Edits to a nanobody against the BRPF3 bromodomain

The target is the bromodomain of human Bromodomain and PHD finger-containing protein 3 (BRPF3): LELMPFNVLLRTTLDLLQEKDPAHIFAEPVNLSEVPDYLEFISKPMDFSTMRRKLESHLYRTLEEFEEDFNLIVTNCMKYNAKDTIFHRAAVRLRDLGGAILRHA

The starting nanobody, numbered sequentially along the chain, is: EVQLVESGGGVVQPGGSLRLSCAASGFTLSKSAMSWVRQAPGKGPEWVSSIIGKRDYKMYADSVKGRFTISRDNSKNTLYLQMNSLRPEDTALYYCAKDEPNRHGYDRSSQGTLVTVSS

Every structure and outcome here comes from computational prediction and scoring of the interface, not from measurement.

Mutant 1. Together, H104V and Y106S are predicted to be highly deleterious. In the starting design, our first baseline, binder His104 only grazes target Ala82, while Tyr106 lies against the target loop residues Asp84 and Thr85. With both replaced, the nanobody cannot be placed reliably. The loss of the Tyr106 packing is the likelier cause, but the two edits are not separated.

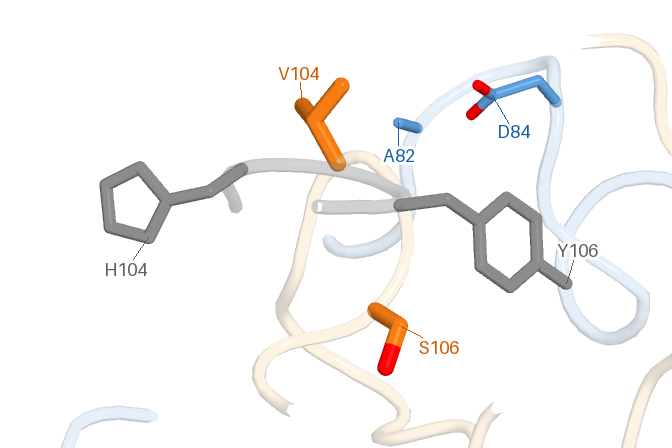
Y106S and H104V near target Ala82 and Asp84, with the old binder laid onto the new pose, old side chains in gray, new ones in orange and target residues in blue. Dashes in these pictures mark polar contacts in a single prediction; the text counts only contacts that most of the models share.

Mutant 2. With E100R and R103P, the modelled interaction gets weaker. Binder position 100 stays peripheral, the arginine just brushing target Asn81 and Phe87. Pro103 still rests on target Phe41 and Tyr80, but cannot make the hydrogen bonds that Arg103 gives to the backbone of Lys79 and Tyr80. Binder Trp47 also leaves target Arg89. Either edit could be responsible, and neither is kept.

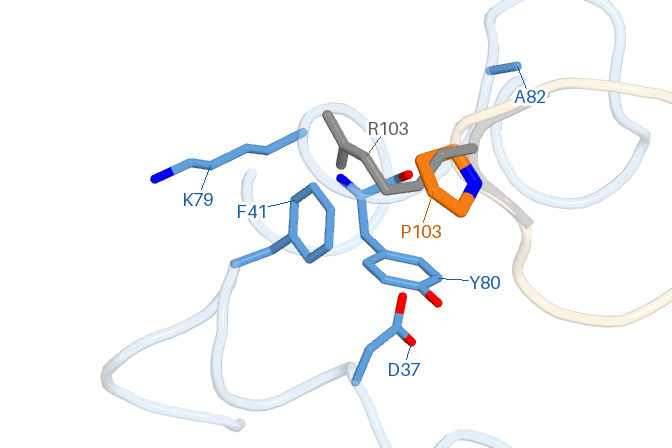
R103P among target Asp37, Phe41, Lys79, Tyr80 and Ala82.

Mutant 3. Pairing R55E with R103P is predicted to be neutral, so the baseline stands. Glu55 gives up most of the contact that Arg55 makes with target His24, and Pro103 again keeps the aromatic packing without the hydrogen bonds. Elsewhere, binder Met59 replaces Ile52 against target Ile86, and the backbone of binder Tyr106 gains a hydrogen bond to target Asp84. These gains may offset the losses.

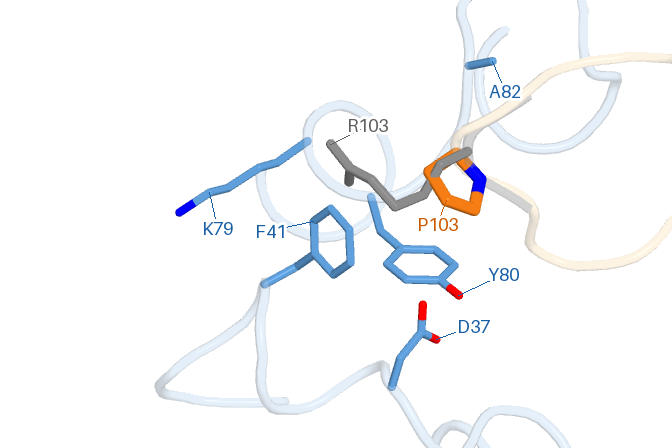
R103P with target Asp37, Phe41, Lys79, Tyr80 and Ala82 around it.

Mutant 4. E100M is predicted to be harmless, with no advantage over the baseline. Glu100 hardly reaches target Phe87, whereas the methionine lies against target Glu34. Binder Lys98 forms a salt bridge with that same glutamate, perhaps because a nearby negative charge has gone, and Met59 meets target Ile86. Salt bridges often return little once the cost of shedding water is paid, which may be the case here.

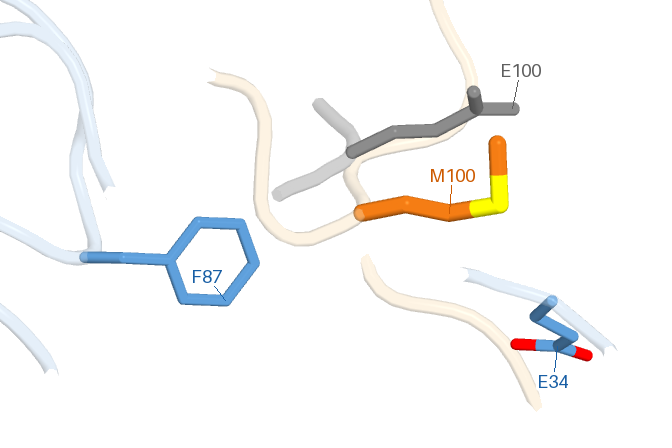
E100M beside target Glu34 and Phe87.

Mutant 5. S50V is inferior to the baseline by the score. Serine and valine both contact target Ile86, a helix residue that looks like a natural partner for a hydrophobic side chain. With valine, however, binder Ile52 loses its contact with Ile86 as Met59 gains one. The branched side chain may crowd this spot, although the same exchange occurs in the neutral mutant 3 and cannot alone explain the result.

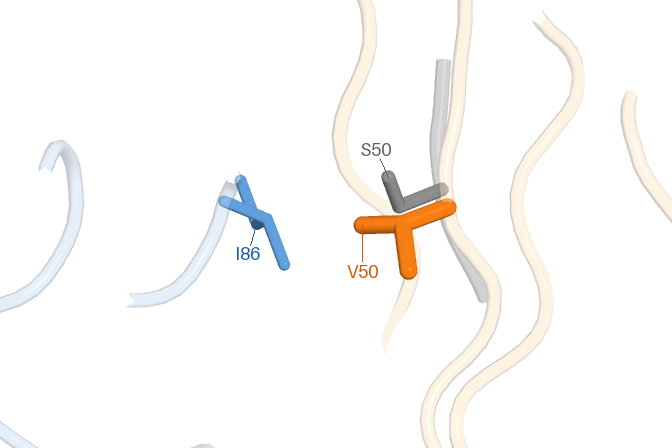
S50V next to target Ile86.

Mutant 6. R55H leaves the modelled interaction about as strong as before. The histidine retains the packing on target His24 and adds a hydrogen bond to the backbone of target Pro22. Farther off, the backbone of binder Trp47 bonds to target Asp84 and Met59 reaches Ile86, while binder Pro101 loses target Tyr80. The rearrangement brings no net benefit, and Arg55 stays.

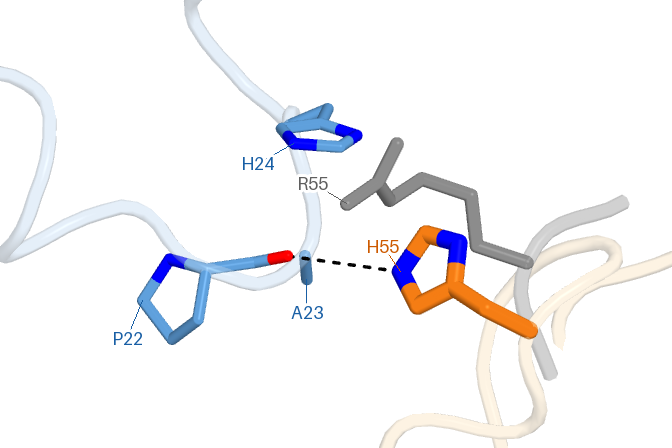
R55H alongside target Pro22, Ala23 and His24.

Mutant 7. The combination of N102K and R103Q is probably inferior by the score. Binder position 102 bonds to target Asn81 and Ala82 through its main chain, so lysine preserves those bonds, and it adds a contact with Thr85. Gln103 keeps the packing on target Phe41 and Tyr80 and the bond to the Tyr80 backbone, but loses the bond to Lys79. That is a plausible cost, though the lysine could also contribute. The baseline is unchanged.

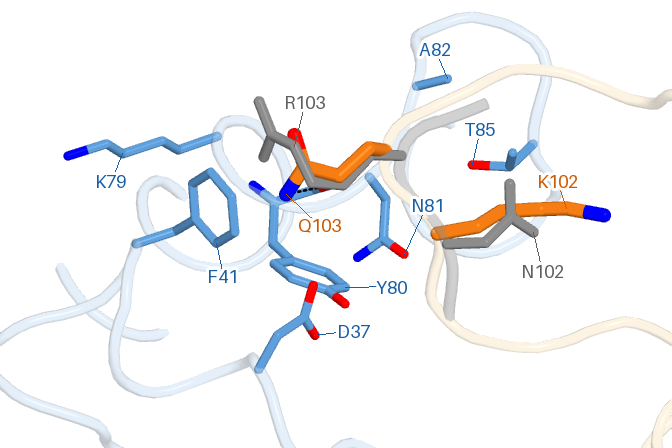
R103Q and N102K with target Asp37, Phe41, Lys79, Tyr80, Asn81, Ala82 and Thr85.

Mutant 8. R55F is predicted to be neutral and is not adopted. Phenylalanine sits against target His24 as arginine does, and the other contacts are undisturbed. This part of the target seems not to need a positive charge from the binder, or to reward an aromatic ring.

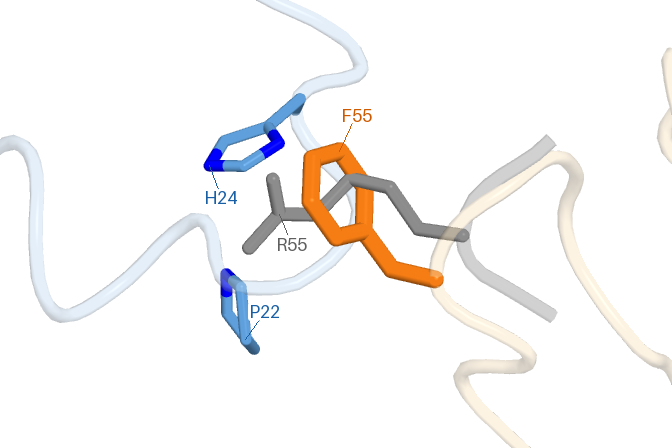
R55F near target Pro22 and His24.

Mutant 9. D99I is predicted to be very harmful. Binder Asp99 lies against target Ile86 and Phe87, so a hydrophobic replacement might seem suitable, yet the mutant yields no trustworthy pose. Aspartate may help shape the nanobody's long third binding loop, CDR3, or a side chain branched at its beta carbon may not fit. There are no reliable new contacts to decide between these ideas.

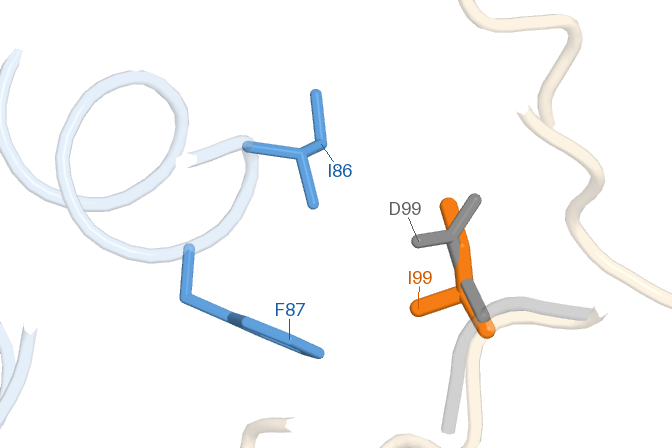
D99I by target Ile86 and Phe87, with the old binder laid onto the new pose.

Mutant 10. On its own, R103P makes the modelled interaction weaker. Proline covers target Phe41 and Tyr80, but has no donor to replace the arginine's hydrogen bonds to the backbone of Lys79 and Tyr80. Binder Met59 again takes over from Ile52 at target Ile86. The missing bonds are a reasonable explanation, and this edit could account for mutant 2, although mutant 3 shows that the cost does not appear in every combination.

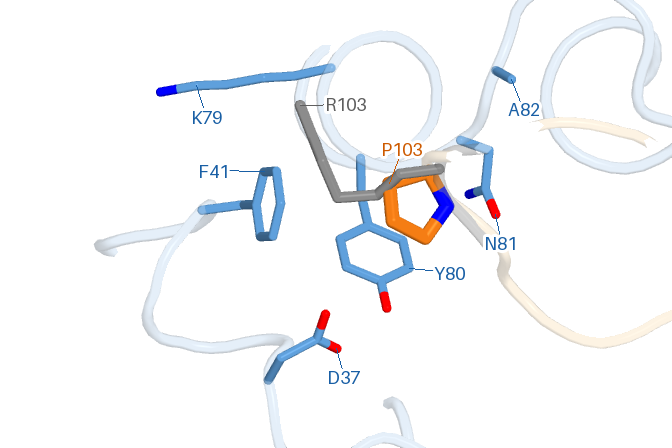
R103P amid target Asp37, Phe41, Lys79, Tyr80, Asn81 and Ala82.

Mutant 11. D99V with N102Y is far inferior by the score. In the baseline, Asp99 contacts target Ile86 and Phe87, and the Asn102 backbone bonds to target Asn81 and Ala82; the mutant has no dependable placement to compare. Valine resembles the isoleucine of mutant 9, which casts suspicion on position 99, but a bulky tyrosine at 102 may be a problem too.

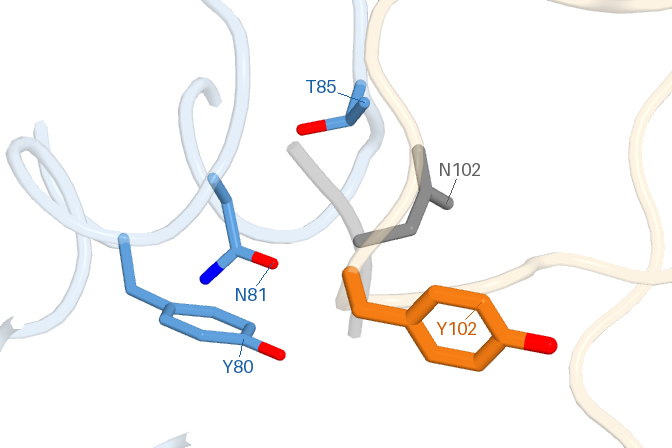
N102Y near target Tyr80, Asn81 and Thr85.

Mutant 12. P101T is predicted to be strongly deleterious. Binder Pro101 sits in a hydrophobic cluster formed by target Val35, Tyr80 and Phe87, and with threonine the arrangement of the complex becomes uncertain. A short polar side chain may suit that cluster poorly, and it may free the loop from proline's restraint while offering nothing in return.

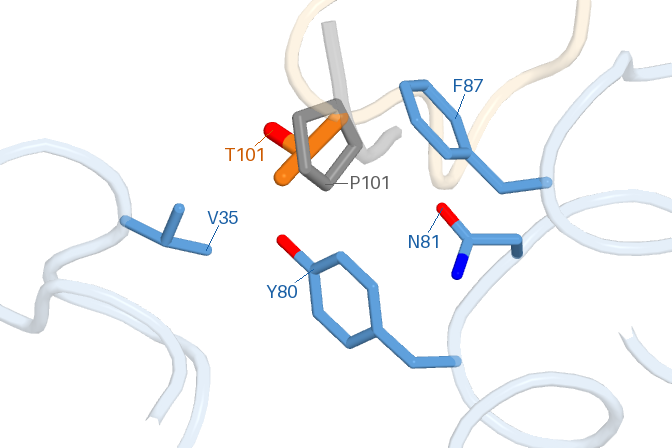
P101T with target Val35, Tyr80, Asn81 and Phe87.

Mutant 13. With Y106L, the modelled interaction gets much stronger, and this mutant becomes the baseline. Leucine keeps the packing on target Asp84 and Thr85, and its backbone forms a hydrogen bond to Asp84. Binder Asp99 trades its contact with target Phe87 for one with Thr85 and bonds to the backbone of Ile86. Binder Met59 also meets Ile86, while Pro101 leaves target Tyr80. The smaller side chain may let the nanobody settle better where this target loop runs into the helix.

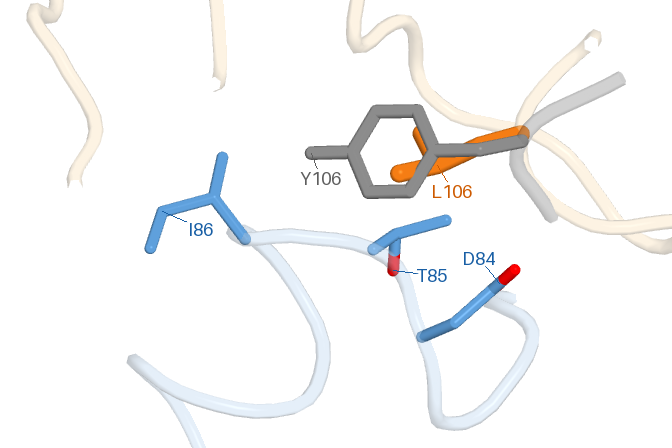
Y106L beside target Asp84, Thr85 and Ile86.

Mutant 14. P101V is predicted to be harmful relative to the new baseline. Valine holds the contacts with target Val35 and Phe87 and recovers Tyr80, but binder Leu106 loses target Thr85. Extra packing at one point in CDR3 may therefore come at the expense of the fit further along. The edit is dropped.

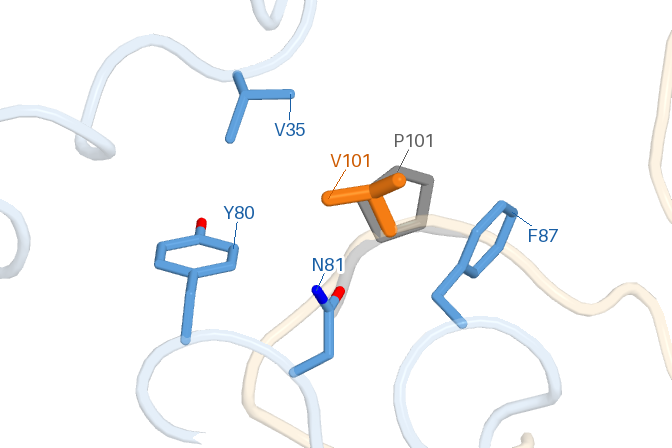
P101V among target Val35, Tyr80, Asn81 and Phe87.

Mutant 15. P101R together with R103P is predicted to be beneficial, and both join Y106L in the baseline. Arg101 keeps the contacts with target Val35 and Phe87, extends to Val30 and makes a hydrogen bond to the backbone of Ile25. Its long aliphatic stem suits the hydrophobic surface, while its tip can reach a polar partner that proline, threonine and valine presumably cannot. Pro103 stays on target Phe41 and Tyr80 without the former hydrogen bonds. Since R103P alone is unfavorable in the starting design, Arg101 is the likelier source of the gain, but it is not tested separately.

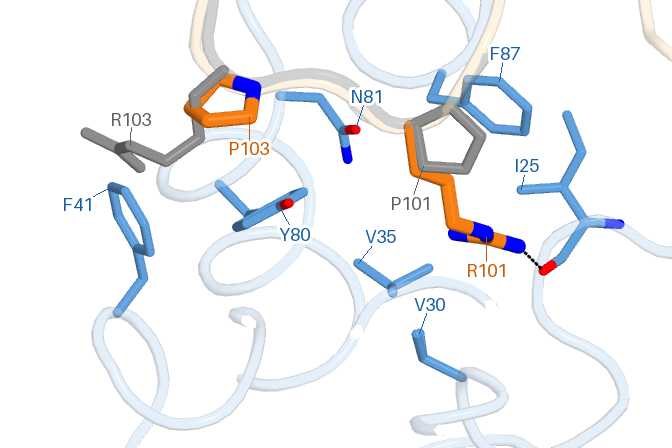
P101R and R103P with target Ile25, Val30, Val35, Phe41, Tyr80, Asn81 and Phe87.

Mutant 16. N102S is slightly superior by the score and is carried forward. Serine makes the same main-chain hydrogen bonds as asparagine, to target Asn81 and to the backbone of Ala82. The contacts do not explain the small gain; a smaller side chain may simply be easier to accommodate.

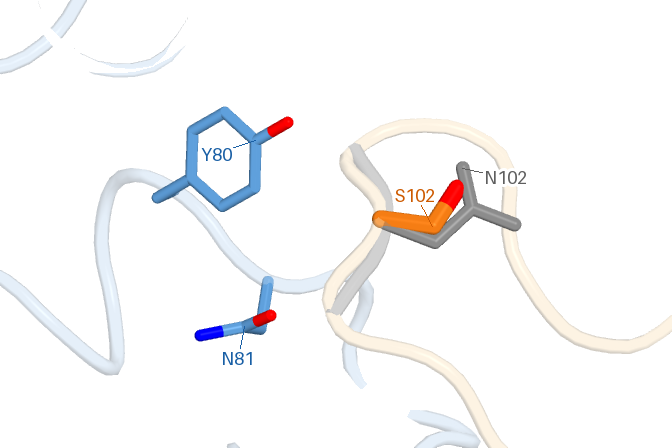
N102S next to target Tyr80 and Asn81.

Mutant 17. R55E alone is predicted to be neutral, and the baseline keeps its arginine. Glutamate only skims target His24, where arginine lies against it, and binder Ala33 picks up a contact with target Phe87. With histidine, phenylalanine and even a reversed charge all tolerated, position 55 appears to contribute little.

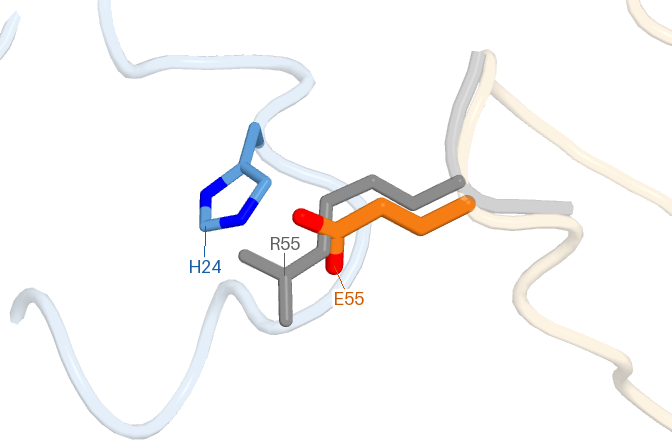
R55E beside target His24.

Mutant 18. L106Y, which restores the original residue, makes the modelled interaction much weaker. Tyrosine retains both the packing on target Asp84 and Thr85 and the backbone hydrogen bond to Asp84, so that bond cannot by itself explain leucine's advantage. The losses lie elsewhere: binder Ser50 and Met59 come away from target Ile86, and Ile52 from target Ile25, although Arg101 gains target Tyr80. This supports the idea that the side chain at 106 influences how the whole binding face is seated.

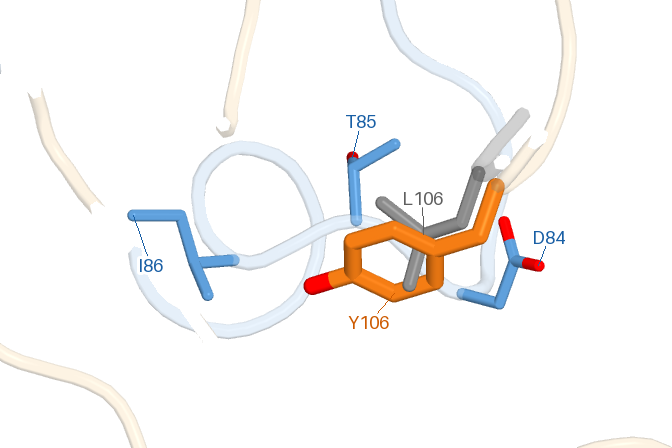
L106Y near target Asp84, Thr85 and Ile86.

The best design is mutant 16, which carries P101R, N102S, R103P and Y106L. It has a confidently predicted interface and is far superior to the start by the score. Its sequence is: EVQLVESGGGVVQPGGSLRLSCAASGFTLSKSAMSWVRQAPGKGPEWVSSIIGKRDYKMYADSVKGRFTISRDNSKNTLYLQMNSLRPEDTALYYCAKDERSPHGLDRSSQGTLVTVSS

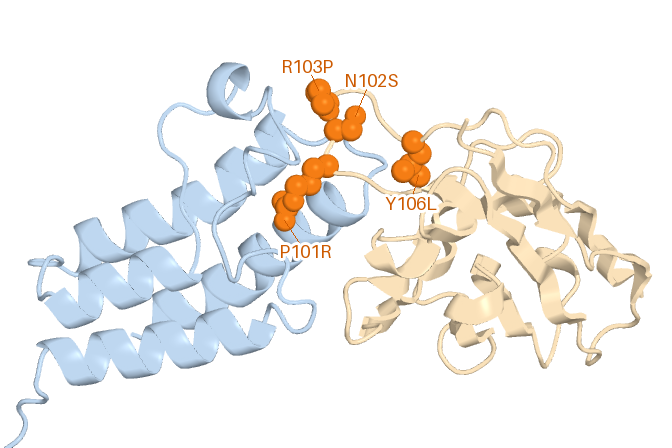
The whole final complex, with the target in pale blue, the binder in pale orange and the side chains that differ from the start as orange spheres.

Against this target, the predictions favor an interface built largely on CDR3. The clearest preference, seen in both directions, is for leucine over tyrosine at binder position 106, against target Asp84 and Thr85. They favor keeping aspartate at 99, where it bonds to the backbone of target Ile86. At 101 they favor arginine, at least alongside Pro103, with a long side chain that passes target Val30, Val35 and Phe87 and bonds to the Ile25 backbone. Position 102 engages target Asn81 and Ala82 through its main chain, with a slight preference for serine over asparagine. Position 103 covers target Phe41 and Tyr80, a job proline can do, although arginine is superior in the only direct comparison.

Outside that loop, binder Trp47, Ser50, Ile52 and Met59 gather around target Ile86, and Tyr57 rests on target Pro22 and Ala23. Of these, only position 50 is varied, and there the small serine is preferred. Position 55 accepts every replacement tried without improving. The predictions argue against beta-branched residues at the sites where they are tested singly: valine at 50, isoleucine at 99, and threonine or valine at 101. They also disfavor the pairs H104V with Y106S and D99V with N102Y. A hydrophobic neighbor on the target is thus not enough reason to make a binder residue more hydrophobic, and an added contact has to be weighed against what shifts in the rest of the modelled interface.